# Reshaping a nanobody against an integration host factor-like domain

The surface covered by the nanobody lay in the C-terminal part of an integration host factor-like helix-two turn-helix domain-containing protein from Actinomycetota. It combined helical stretches bearing alanines and other nonpolar side chains with glycine-containing loops and several charged residues.

Target sequence: MEVPPLTPEQRLAALDKAAETRRRRAELLQQLKSGQLHLSEVLAQRDDPVIARTRASVLLRALPGIGEAKAARAMADIGIAPSRRVRGLGVHQTAALIALFG

Starting nanobody sequence: QVQLVESGGGLVQPGGSLRLSCAASGFIPSIKNMAWFRQAPGKEREGVSWLFIRIGVTTYVDSVKDRFTISRHNANNTVYLQMNMLKPEDTAIYYCAALDPSSPGDGAEDFDYWGQGTQVTVSS

Folding the sequences together gives this model.
């Protein structure tokens, strides 16, 4: 079975959307790093496709003072798989992350 | 290899209290999360309360918040569910569950070990 190729118009739209997604995620992560945005505020917006598709570990590592080791340890202690995206977090796993990081 | 045994269920009047116990035995040091679930007749099993053991965080479904308290005794690997202000809507079979470190979520399908359940009936 062959997947139809994108038209030129569809290809340009996909590139624009991808660029917007990367820009929006970078802005999100910068706001987390600077403390302008709290983890709880980001997770409250989990219906946003940019946030929903972002890995939980990426959000945690963006927080001030939280590196790869601390993020991985917190996720392991809660029982969150290393590759878990925000959309895949359980409601109570989300509450536990907020309790730890605010 | 982990075995869970619930106790403390029974019949109680609305407004009353019950304390459920879940005694865990076997390979306990690997367990990270314990939870209480319940299943009312004709309904899907739903989560009630979660205890994230290593971080000491407890969470609750909104319908039982401020009425139910999950706790753990450090020395005996027993988890409790104190249920206060019981309502007829709380009538269900209550199950204790435990999560192995490799499980991906916090829903019923993600928990590895289950007790046999204990009946709680709140009768007006």
């Amino acid at each position: 079975m062959e997947v139809p190729p994108l038209t030129p118009e569809q290809r340009l739209a996909a590139l624009d959307k991808a660029a917007e997604t990367r820009r929006r995620r970078a802005e999100l992560l910068q706001q987390l790093k600077s403390g302008q945005l709290h983890l709880s505020e980001v997770l409250a917006q989990r219906d946003d496709p940019v946030i929903a598709r972002t890995r939980a570990s990426v959000l945690l590592r963006a927080l001030p003072g939280i590196g790869e080791a601390k993020a991985a340890r917190a996720m392991a202690d809660i029982g969150i798989a290393p590759s878990r995206r925000v959309r895949g977090l359980g409601v109570h796993q989300t509450a536990a992350l907020i309790a730890l990081f605010g | 290899q982990v075995q869970l045994v619930e106790s403390g269920g029974g019949l109680v009047q609305p407004g009353g209290s019950l304390r459920l116990s879940c005694a865990a035995s076997g390979f306990i040091p690997s367990i990270k999360n314990m939870a209480w679930f319940r299943q009312a007749p004709g309904k899907e099993r739903e989560g009630v309360s979660w205890l994230f053991i290593r971080i000491g965080v407890t969470t609750y479904v909104d319908s039982v918040k401020d009425r139910f308290t999950i706790s753990r005794h450090n020395a005996n690997n027993t988890v409790y569910l104190q249920m206060n202000m019981l309502k007829p809507e709380d009538t269900a079979i209550y199950y204790c569950a435990a999560l192995d470190p490799s499980s991906p979520g916090d829903g019923a399908e993600d928990f590895d070990y289950w007790g046999q359940g204990t009946q709680v009936t709140v009768s007006s």

All structures and binding effects described here were computed, so however plausible, they remain predictions. Residues are numbered sequentially along each chain, without an antibody numbering scheme, and CDR1, CDR2 and CDR3 are the nanobody's binding loops. Every swap was made in the nanobody, on the best design so far, called the parent sequence.

## 1. Position 103

The first design changed serine 103 to glycine in CDR3. The starting nanobody had no reliable placement on the target, so the serine had no known partners.

The swap was predicted to be beneficial and was kept. The backbone of Gly103 formed hydrogen bonds with the target's Arg84 and Gln93. Glycine allows close approaches and unusual backbone angles, and either may have helped the loop settle.

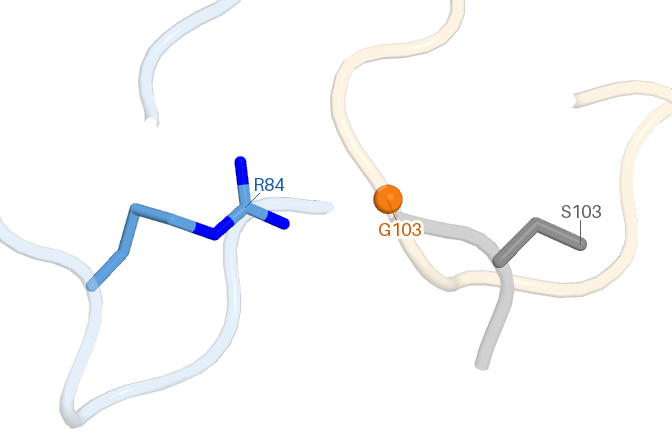
Serine 103 to glycine near target Arg84, with the old binder laid onto the new pose; in close-ups, old side chains are gray, new ones orange and target residues blue. Each close-up shows one of several predicted models, with close polar atoms joined by dashes; the discussion ignores those that don't recur across predictions.

## 2. Positions 54 and 57

In CDR2, arginine 54 to lysine was paired with valine 57 to phenylalanine. Arg54 had rested against the target's Asp77, and Val57 against its Ala96 and Ala99.

This design was predicted to bind better and became the parent sequence. Lys54 stayed against Asp77, while Phe57 covered both alanines and reached Ala95 too. Alanines leave a helix face shallow and nonpolar, which plausibly suits a broad ring, although the two swaps were not tested apart.

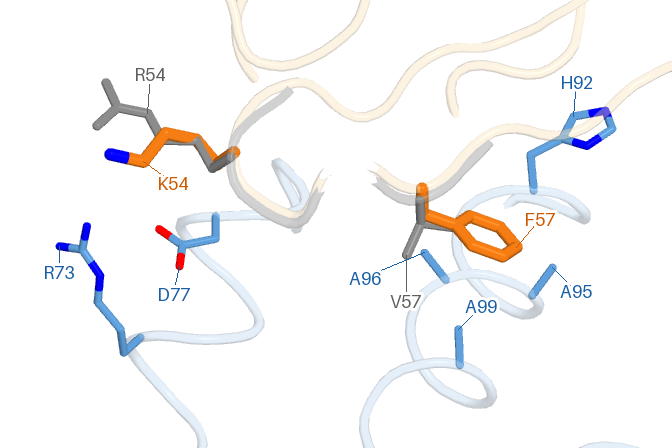
Valine 57 to phenylalanine and arginine 54 to lysine, with target Arg73, Asp77, His92, Ala95, Ala96 and Ala99.

## 3. Positions 57 and 59

Phenylalanine 57 to leucine came with threonine 59 to histidine. The ring had covered the target's alanine patch, and Thr59 had hydrogen-bonded to its His92.

The model made this design far less likely to bind, and it was dropped. It could not be placed with confidence. Leucine may have covered the patch poorly, or histidine may have crowded His92.

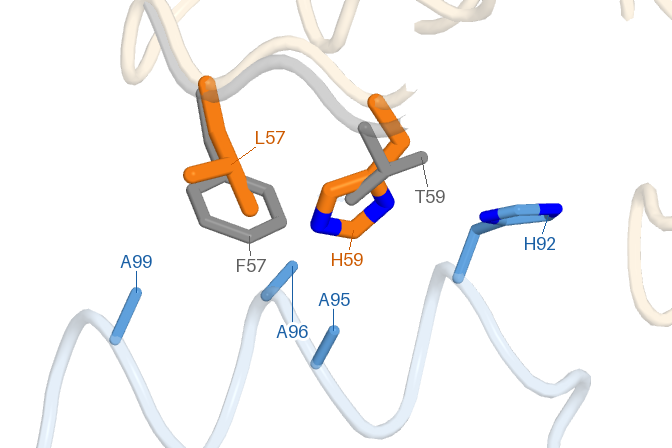
Phenylalanine 57 to leucine and threonine 59 to histidine, with target His92, Ala95, Ala96 and Ala99.

## 4. Positions 57 and 103

Phenylalanine 57 to valine and glycine 103 to serine restored two starting residues. Phe57 had lain on the target's alanines, and Gly103 had bonded to its Arg84 and Gln93.

Predicted binding was much worse, so the parent sequence stood. As at the start, no dependable pose emerged. Only Lys54 distinguished this design from the starting nanobody, so that swap alone was apparently not enough.

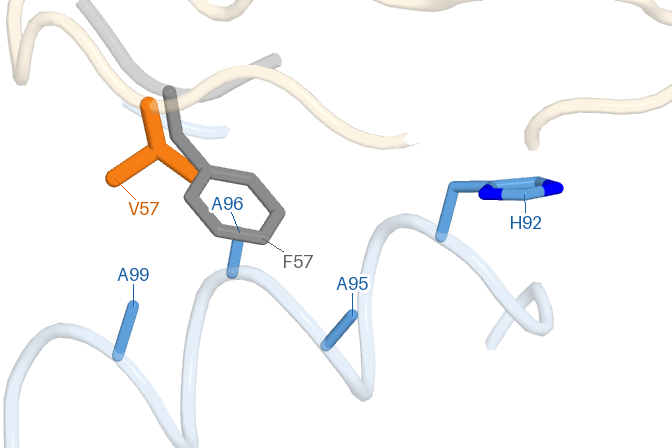
Phenylalanine 57 to valine, with target His92, Ala95, Ala96 and Ala99.

## 5. Positions 52 and 105

The swaps were phenylalanine 52 to glutamate in CDR2 and glycine 105 to alanine in CDR3. Phe52 had nestled among the target's Ile78, His92, Gln93 and Ala96, whereas Gly105 had only grazed His92.

The pair was predicted to be strongly deleterious and was discarded. The pose became uncertain. Burying a charge beside isoleucine and alanine is costly, making the glutamate the likelier cause.

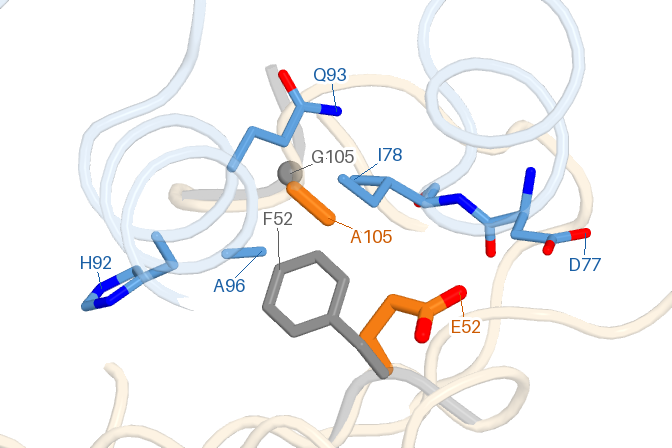
Phenylalanine 52 to glutamate and glycine 105 to alanine, with the variant laid onto the earlier pose beside target Asp77, Ile78, His92, Gln93 and Ala96.

## 6. Positions 56 and 58

This design changed glycine 56 to asparagine and threonine 58 to alanine. Neither CDR2 residue had touched the target consistently.

It was predicted to bind better, and both swaps were carried forward. The new residues made no lasting contact either, so the contacts did not explain the gain. An effect on the loop's shape around Phe57 was one possibility.

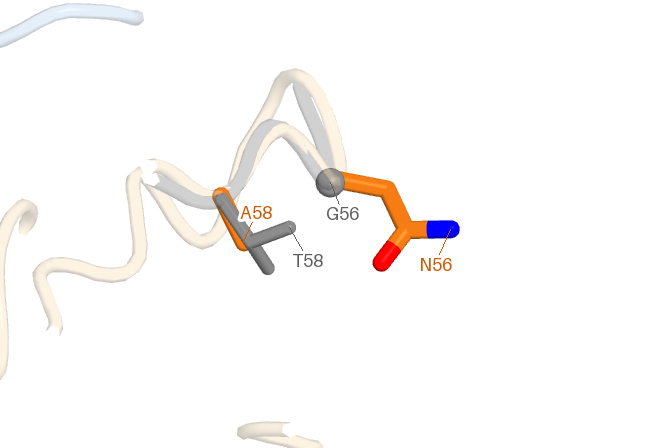
Glycine 56 to asparagine and threonine 58 to alanine, with no target residue close enough to be drawn.

## 7. Positions 102 and 108

CDR3 received serine 102 to proline and alanine 108 to proline. Ser102 had brushed the target's Arg84, and Ala108 had no regular partner.

By the model, the design was much less likely to bind, and it was set aside. Pro102 met the target's Ala81, while Pro108 stayed clear. The nanobody's Lys32 and Thr59 gained packing contacts, but Gly103 lost its bond to target Gln93 and Asp106 left target Val91. Proline restricts the backbone, so one or both swaps may have bent the loop unfavorably.

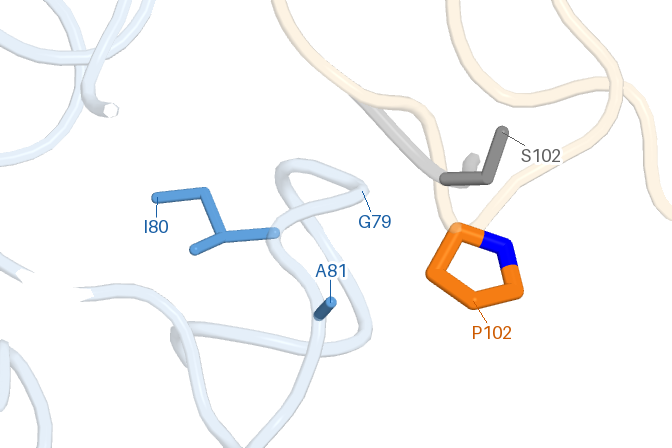
Serine 102 to proline, with the old binder laid onto the new pose beside target Gly79, Ile80 and Ala81.

## 8. Positions 52, 101 and 105

Phenylalanine 52 to leucine, proline 101 to leucine and glycine 105 to valine came together. Phe52 had sat between the target's Ile78 and His92, Pro101 against its Gly79, and Gly105 at the edge of His92.

The design was predicted to bind far worse and was not kept. Its position on the target was unresolved. Keeping these residues nonpolar was not sufficient, which suggested that shape mattered, though no single swap could be blamed.

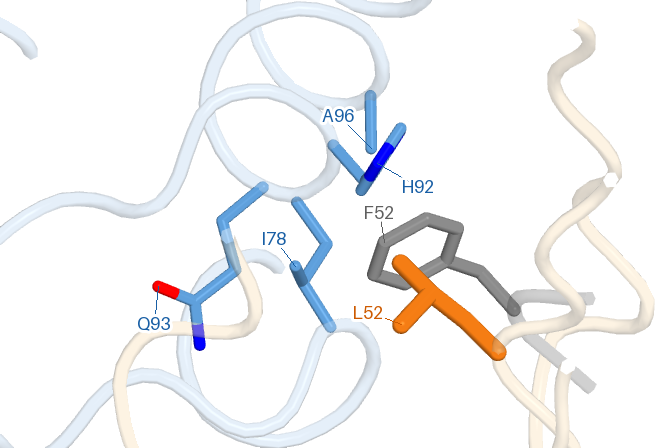
Phenylalanine 52 to leucine, with target Ile78, His92, Gln93 and Ala96.

## 9. Positions 33, 104 and 105

Asparagine 33 to tyrosine in CDR1 joined proline 104 to leucine and glycine 105 to serine. Asn33 had hydrogen-bonded to the backbone of target Ile78. Pro104 had skimmed the target's Arg84, Gly88, Leu89, Gly90 and Gln93, and Gly105 its His92.

These swaps were predicted to be highly deleterious and were abandoned. The pose shifted, with Leu104 lying on target Gly79 and Ala81, and Tyr33 and Ser105 making only glancing contacts. Gly103 lost its hydrogen bonds and Asp106 came off target Val91, probably costing more than the leucine gained.

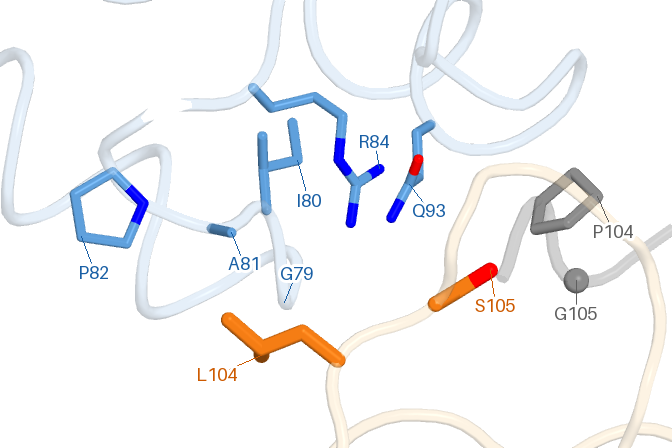
Proline 104 to leucine and glycine 105 to serine, with the old binder laid onto the new pose beside target Gly79, Ile80, Ala81, Pro82, Arg84 and Gln93.

## 10. Positions 33, 55 and 102

The design combined asparagine 33 to arginine, isoleucine 55 to lysine and serine 102 to phenylalanine. Asn33 had bonded to the target's Ile78 backbone, Ile55 had pressed against its Ile78, Ala96 and Leu100, and Ser102 had grazed its Arg84.

Binding was predicted to be far worse, leaving the parent sequence unchanged. Lys55 formed a salt bridge with target Asp77 but left Ile78 and Ala96. Arg33 made only slight contact, and Phe102 lay along target Gly79, Ile80 and Ala81. Pro101 lost target Gly79, and Gly103 its bond to Arg84. An exposed salt bridge may have been poor compensation for those losses.

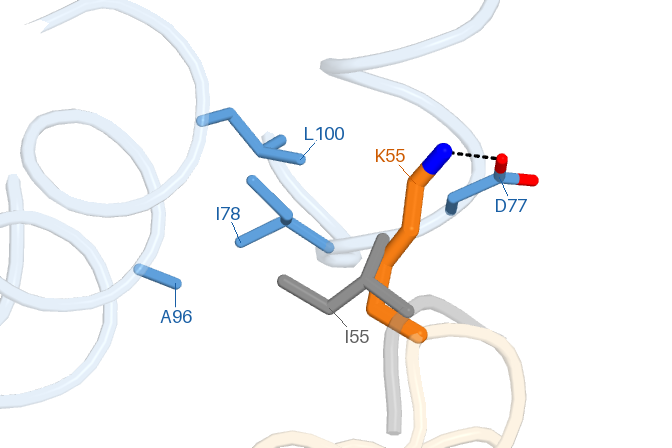
Isoleucine 55 to lysine, with target Asp77, Ile78, Ala96 and Leu100.

## 11. Positions 102 and 105

Serine 102 to proline returned, this time with glycine 105 to methionine. The old residues had lightly touched the target's Arg84 and His92, respectively.

The pair was predicted to be roughly neutral and was not adopted. Pro102 again met target Ala81, and Met105 only brushed His92. Hydrogen bonds from Gly103 to target Arg84 and from Asp106 to the His92 backbone disappeared. Since Pro102 and a large residue at 105 were tolerated here, suspicion for designs 5 and 7 fell more on Glu52 and Pro108.

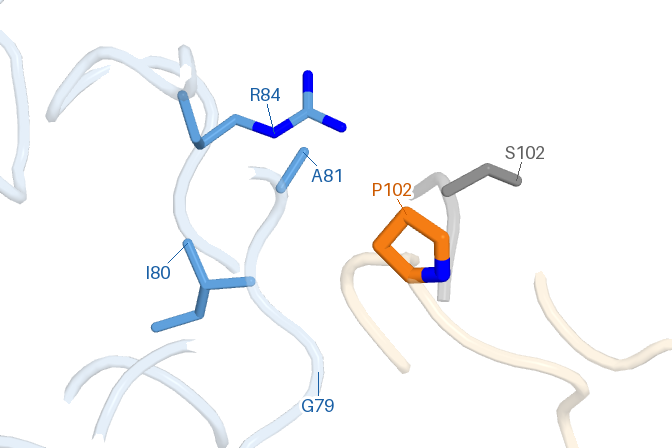
Serine 102 to proline, with target Gly79, Ile80, Ala81 and Arg84.

## 12. Position 104

Proline 104 to arginine was made alone. The proline had hovered over the target's loop around Gly88 and Gly90.

Predicted binding stayed about the same, and so did the parent sequence. Arg104 hydrogen-bonded to the target backbone at Arg87 and Leu89, lay against Gly88 and Gly90, and used its own backbone to bond with Gln93. Pro101 and Ser102 gained backbone bonds to target Arg84. However, the new positive charge sat near the target's Arg46, and repulsion may have offset these gains.

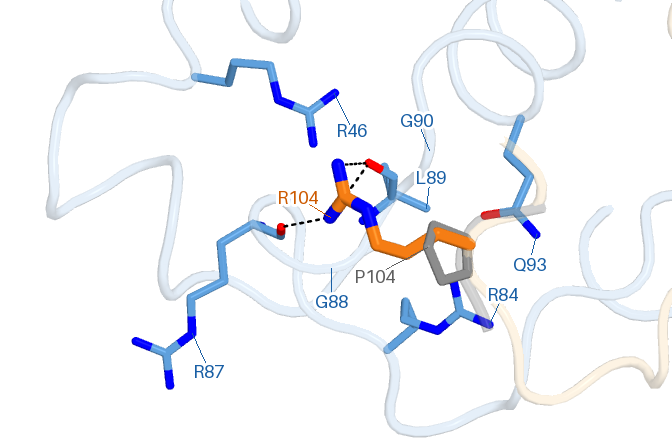
Proline 104 to arginine, with target Arg46, Arg84, Arg87, Gly88, Leu89, Gly90 and Gln93.

## 13. Position 104

Proline 104 to methionine replaced the same lightly touching ring with a flexible nonpolar chain.

This swap was predicted to be deleterious and was dropped. Met104 settled on the target's Gly79, Ala81 and Pro82, much as leucine had. Gly105 gained a backbone bond to Gly79, but Pro101 lost that target residue and Phe52 lost target Gln93. Thr59 traded its hydrogen bond to His92 for simple packing. The methionine seemed to draw CDR3 toward another patch at the expense of existing contacts.

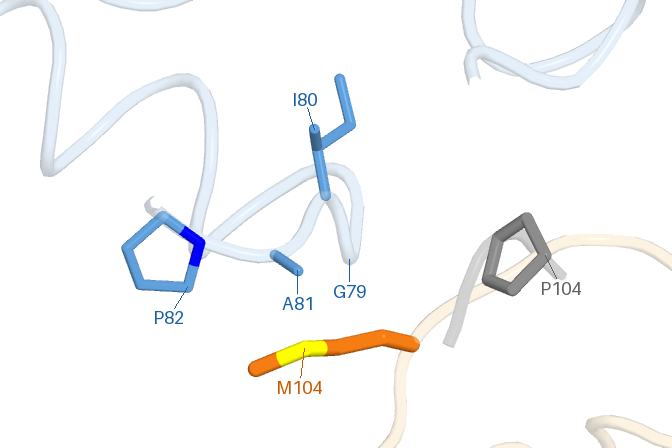
Proline 104 to methionine, with the old binder laid onto the new pose beside target Gly79, Ile80, Ala81 and Pro82.

## 14. Positions 33, 102 and 104

Asparagine 33 to leucine was combined with serine 102 to proline and proline 104 to arginine. Asn33 had bonded to the target's Ile78 backbone, while the other two had only skimmed Arg84 and its surroundings.

The model rated this design more likely to bind, and it became the parent sequence. Leu33 made no persistent contact, but neighboring Lys32 now rested on target Ile78. Pro102 bonded through its backbone to target Arg84, and Arg104 again held the backbone of Arg87 and Leu89, still near Arg46. Asp106 lost its bond to the target's His92 backbone. Pro102 may have restored rigidity given up at 104, though Leu33 could equally have mattered.

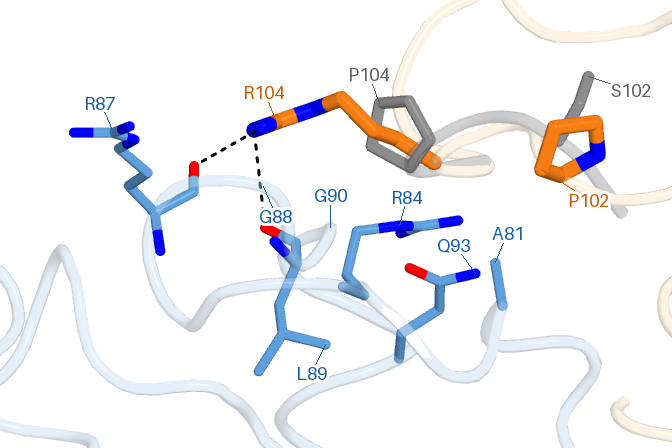
Proline 104 to arginine and serine 102 to proline, with target Ala81, Arg84, Arg87, Gly88, Leu89, Gly90 and Gln93.

## 15. Positions 57 and 59

Phenylalanine 57 to glycine accompanied threonine 59 to tyrosine. Phe57 had covered the target's Ala95, Ala96 and Ala99, and Thr59 had bonded to its His92.

The design was predicted to bind worse and was set aside. Gly57 lost touch with the target. Tyr59 lay on His92, Ala95 and Ala96 and bonded to the Ala96 backbone, while Ile55 lost Ala96. The relocated ring seemed only a partial substitute, as it did not reach Ala99.

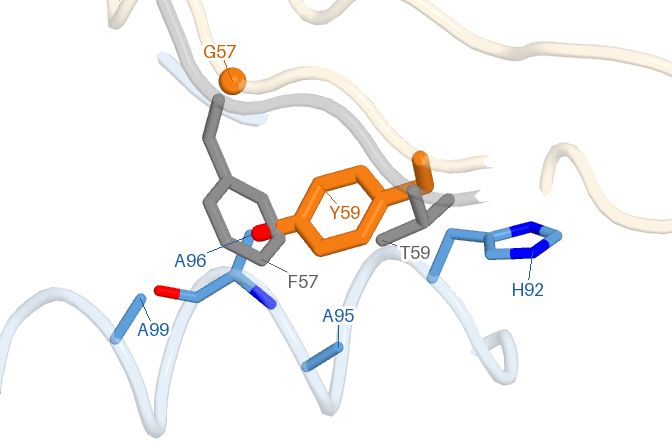
Threonine 59 to tyrosine and phenylalanine 57 to glycine, with target His92, Ala95, Ala96 and Ala99.

## 16. Position 103

The only swap was glycine 103 to glutamate. The glycine's backbone had bonded to the target's Arg84 and Gln93.

The prediction was strongly deleterious, so glycine stayed. Glu103 touched target Ala81 and kept the backbone bond to Arg84, but formed no salt bridge and lost Gln93. Arg104 gained backbone bonds to Arg84 and Gln93 while releasing Leu89, and Lys32 and Pro101 lost target Ile78 and Gly79. Together with the serine result, this suggested that the loop fitted best with no side chain here.

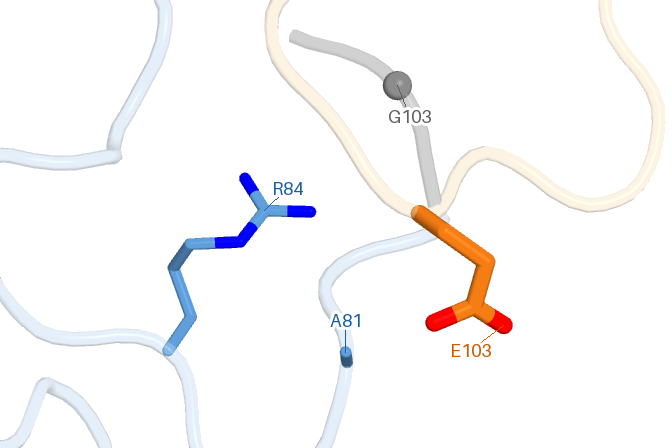
Glycine 103 to glutamate, with target Ala81 and Arg84.

## 17. Positions 52, 101 and 106

This design carried phenylalanine 52 to tryptophan, proline 101 to leucine and aspartate 106 to asparagine. Phe52 had sat among the target's Ile78, His92, Gln93 and Ala96, and Pro101 on its Gly79. Asp106 had lain against target Gly90 and Val91, bonding to the latter's backbone.

It was predicted to bind much worse and was discarded. No trustworthy pose remained. Tryptophan may have been too large, but Leu101 had also appeared in design 8, and Asn106 removed a charge, so the cause stayed open.

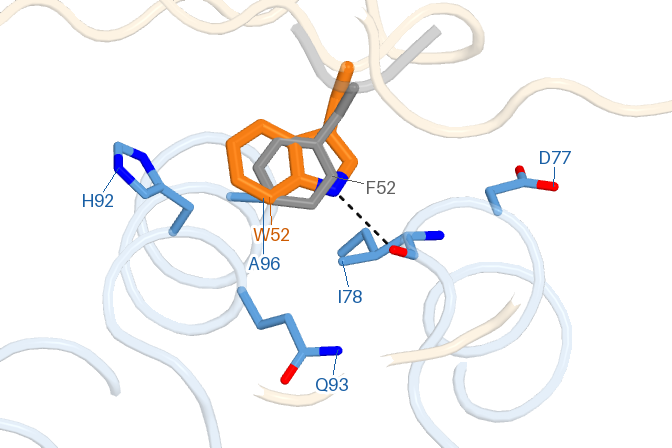
Phenylalanine 52 to tryptophan, with target Asp77, Ile78, His92, Gln93 and Ala96.

## The final nanobody and what the target favored

Design 14 was the best overall, with a confidently modelled interface and far better predicted binding than the start. It carried the new residues Leu33, Lys54, Asn56, Phe57, Ala58, Pro102, Gly103 and Arg104.

Final sequence: QVQLVESGGGLVQPGGSLRLSCAASGFIPSIKLMAWFRQAPGKEREGVSWLFIKINFATYVDSVKDRFTISRHNANNTVYLQMNMLKPEDTAIYYCAALDPPGRGDGAEDFDYWGQGTQVTVSS

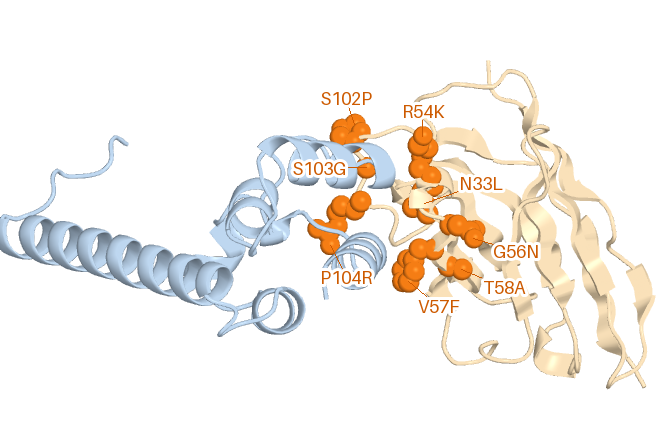
The whole final complex, with the target pale blue, the binder pale orange and side chains that differ from the start as orange spheres.

On the target's helices, the predictions favored nonpolar cover from CDR2: Phe52 between Ile78 and His92, Ile55 against Ile78, Ala96 and Leu100, and Phe57 across the alanine patch. Around these, the nanobody's Trp50 and small, polar Thr59 met target His92, and its Lys32 and Lys54 lay against target Asp77.

On the target's loops and their flanks, the predictions favored hydrogen bonds involving backbone. The clearest preference was glycine at nanobody position 103, facing target Arg84 and Gln93. Pro101 rested on target Gly79, and Asp106 held the Val91 backbone. Arg104 suited the backbone of target Arg87 and Leu89, but improved the prediction only in company with Pro102 and Leu33.

The predictions argued against serine or glutamate at 103 and nonpolar chains at 104 that reached toward target Ala81. Less directly, because those swaps came in groups, they disfavored replacing Phe52 or Pro101, charging position 55, shrinking 57 or placing proline at 108. New contacts were seldom predicted to pay when they displaced the existing ones.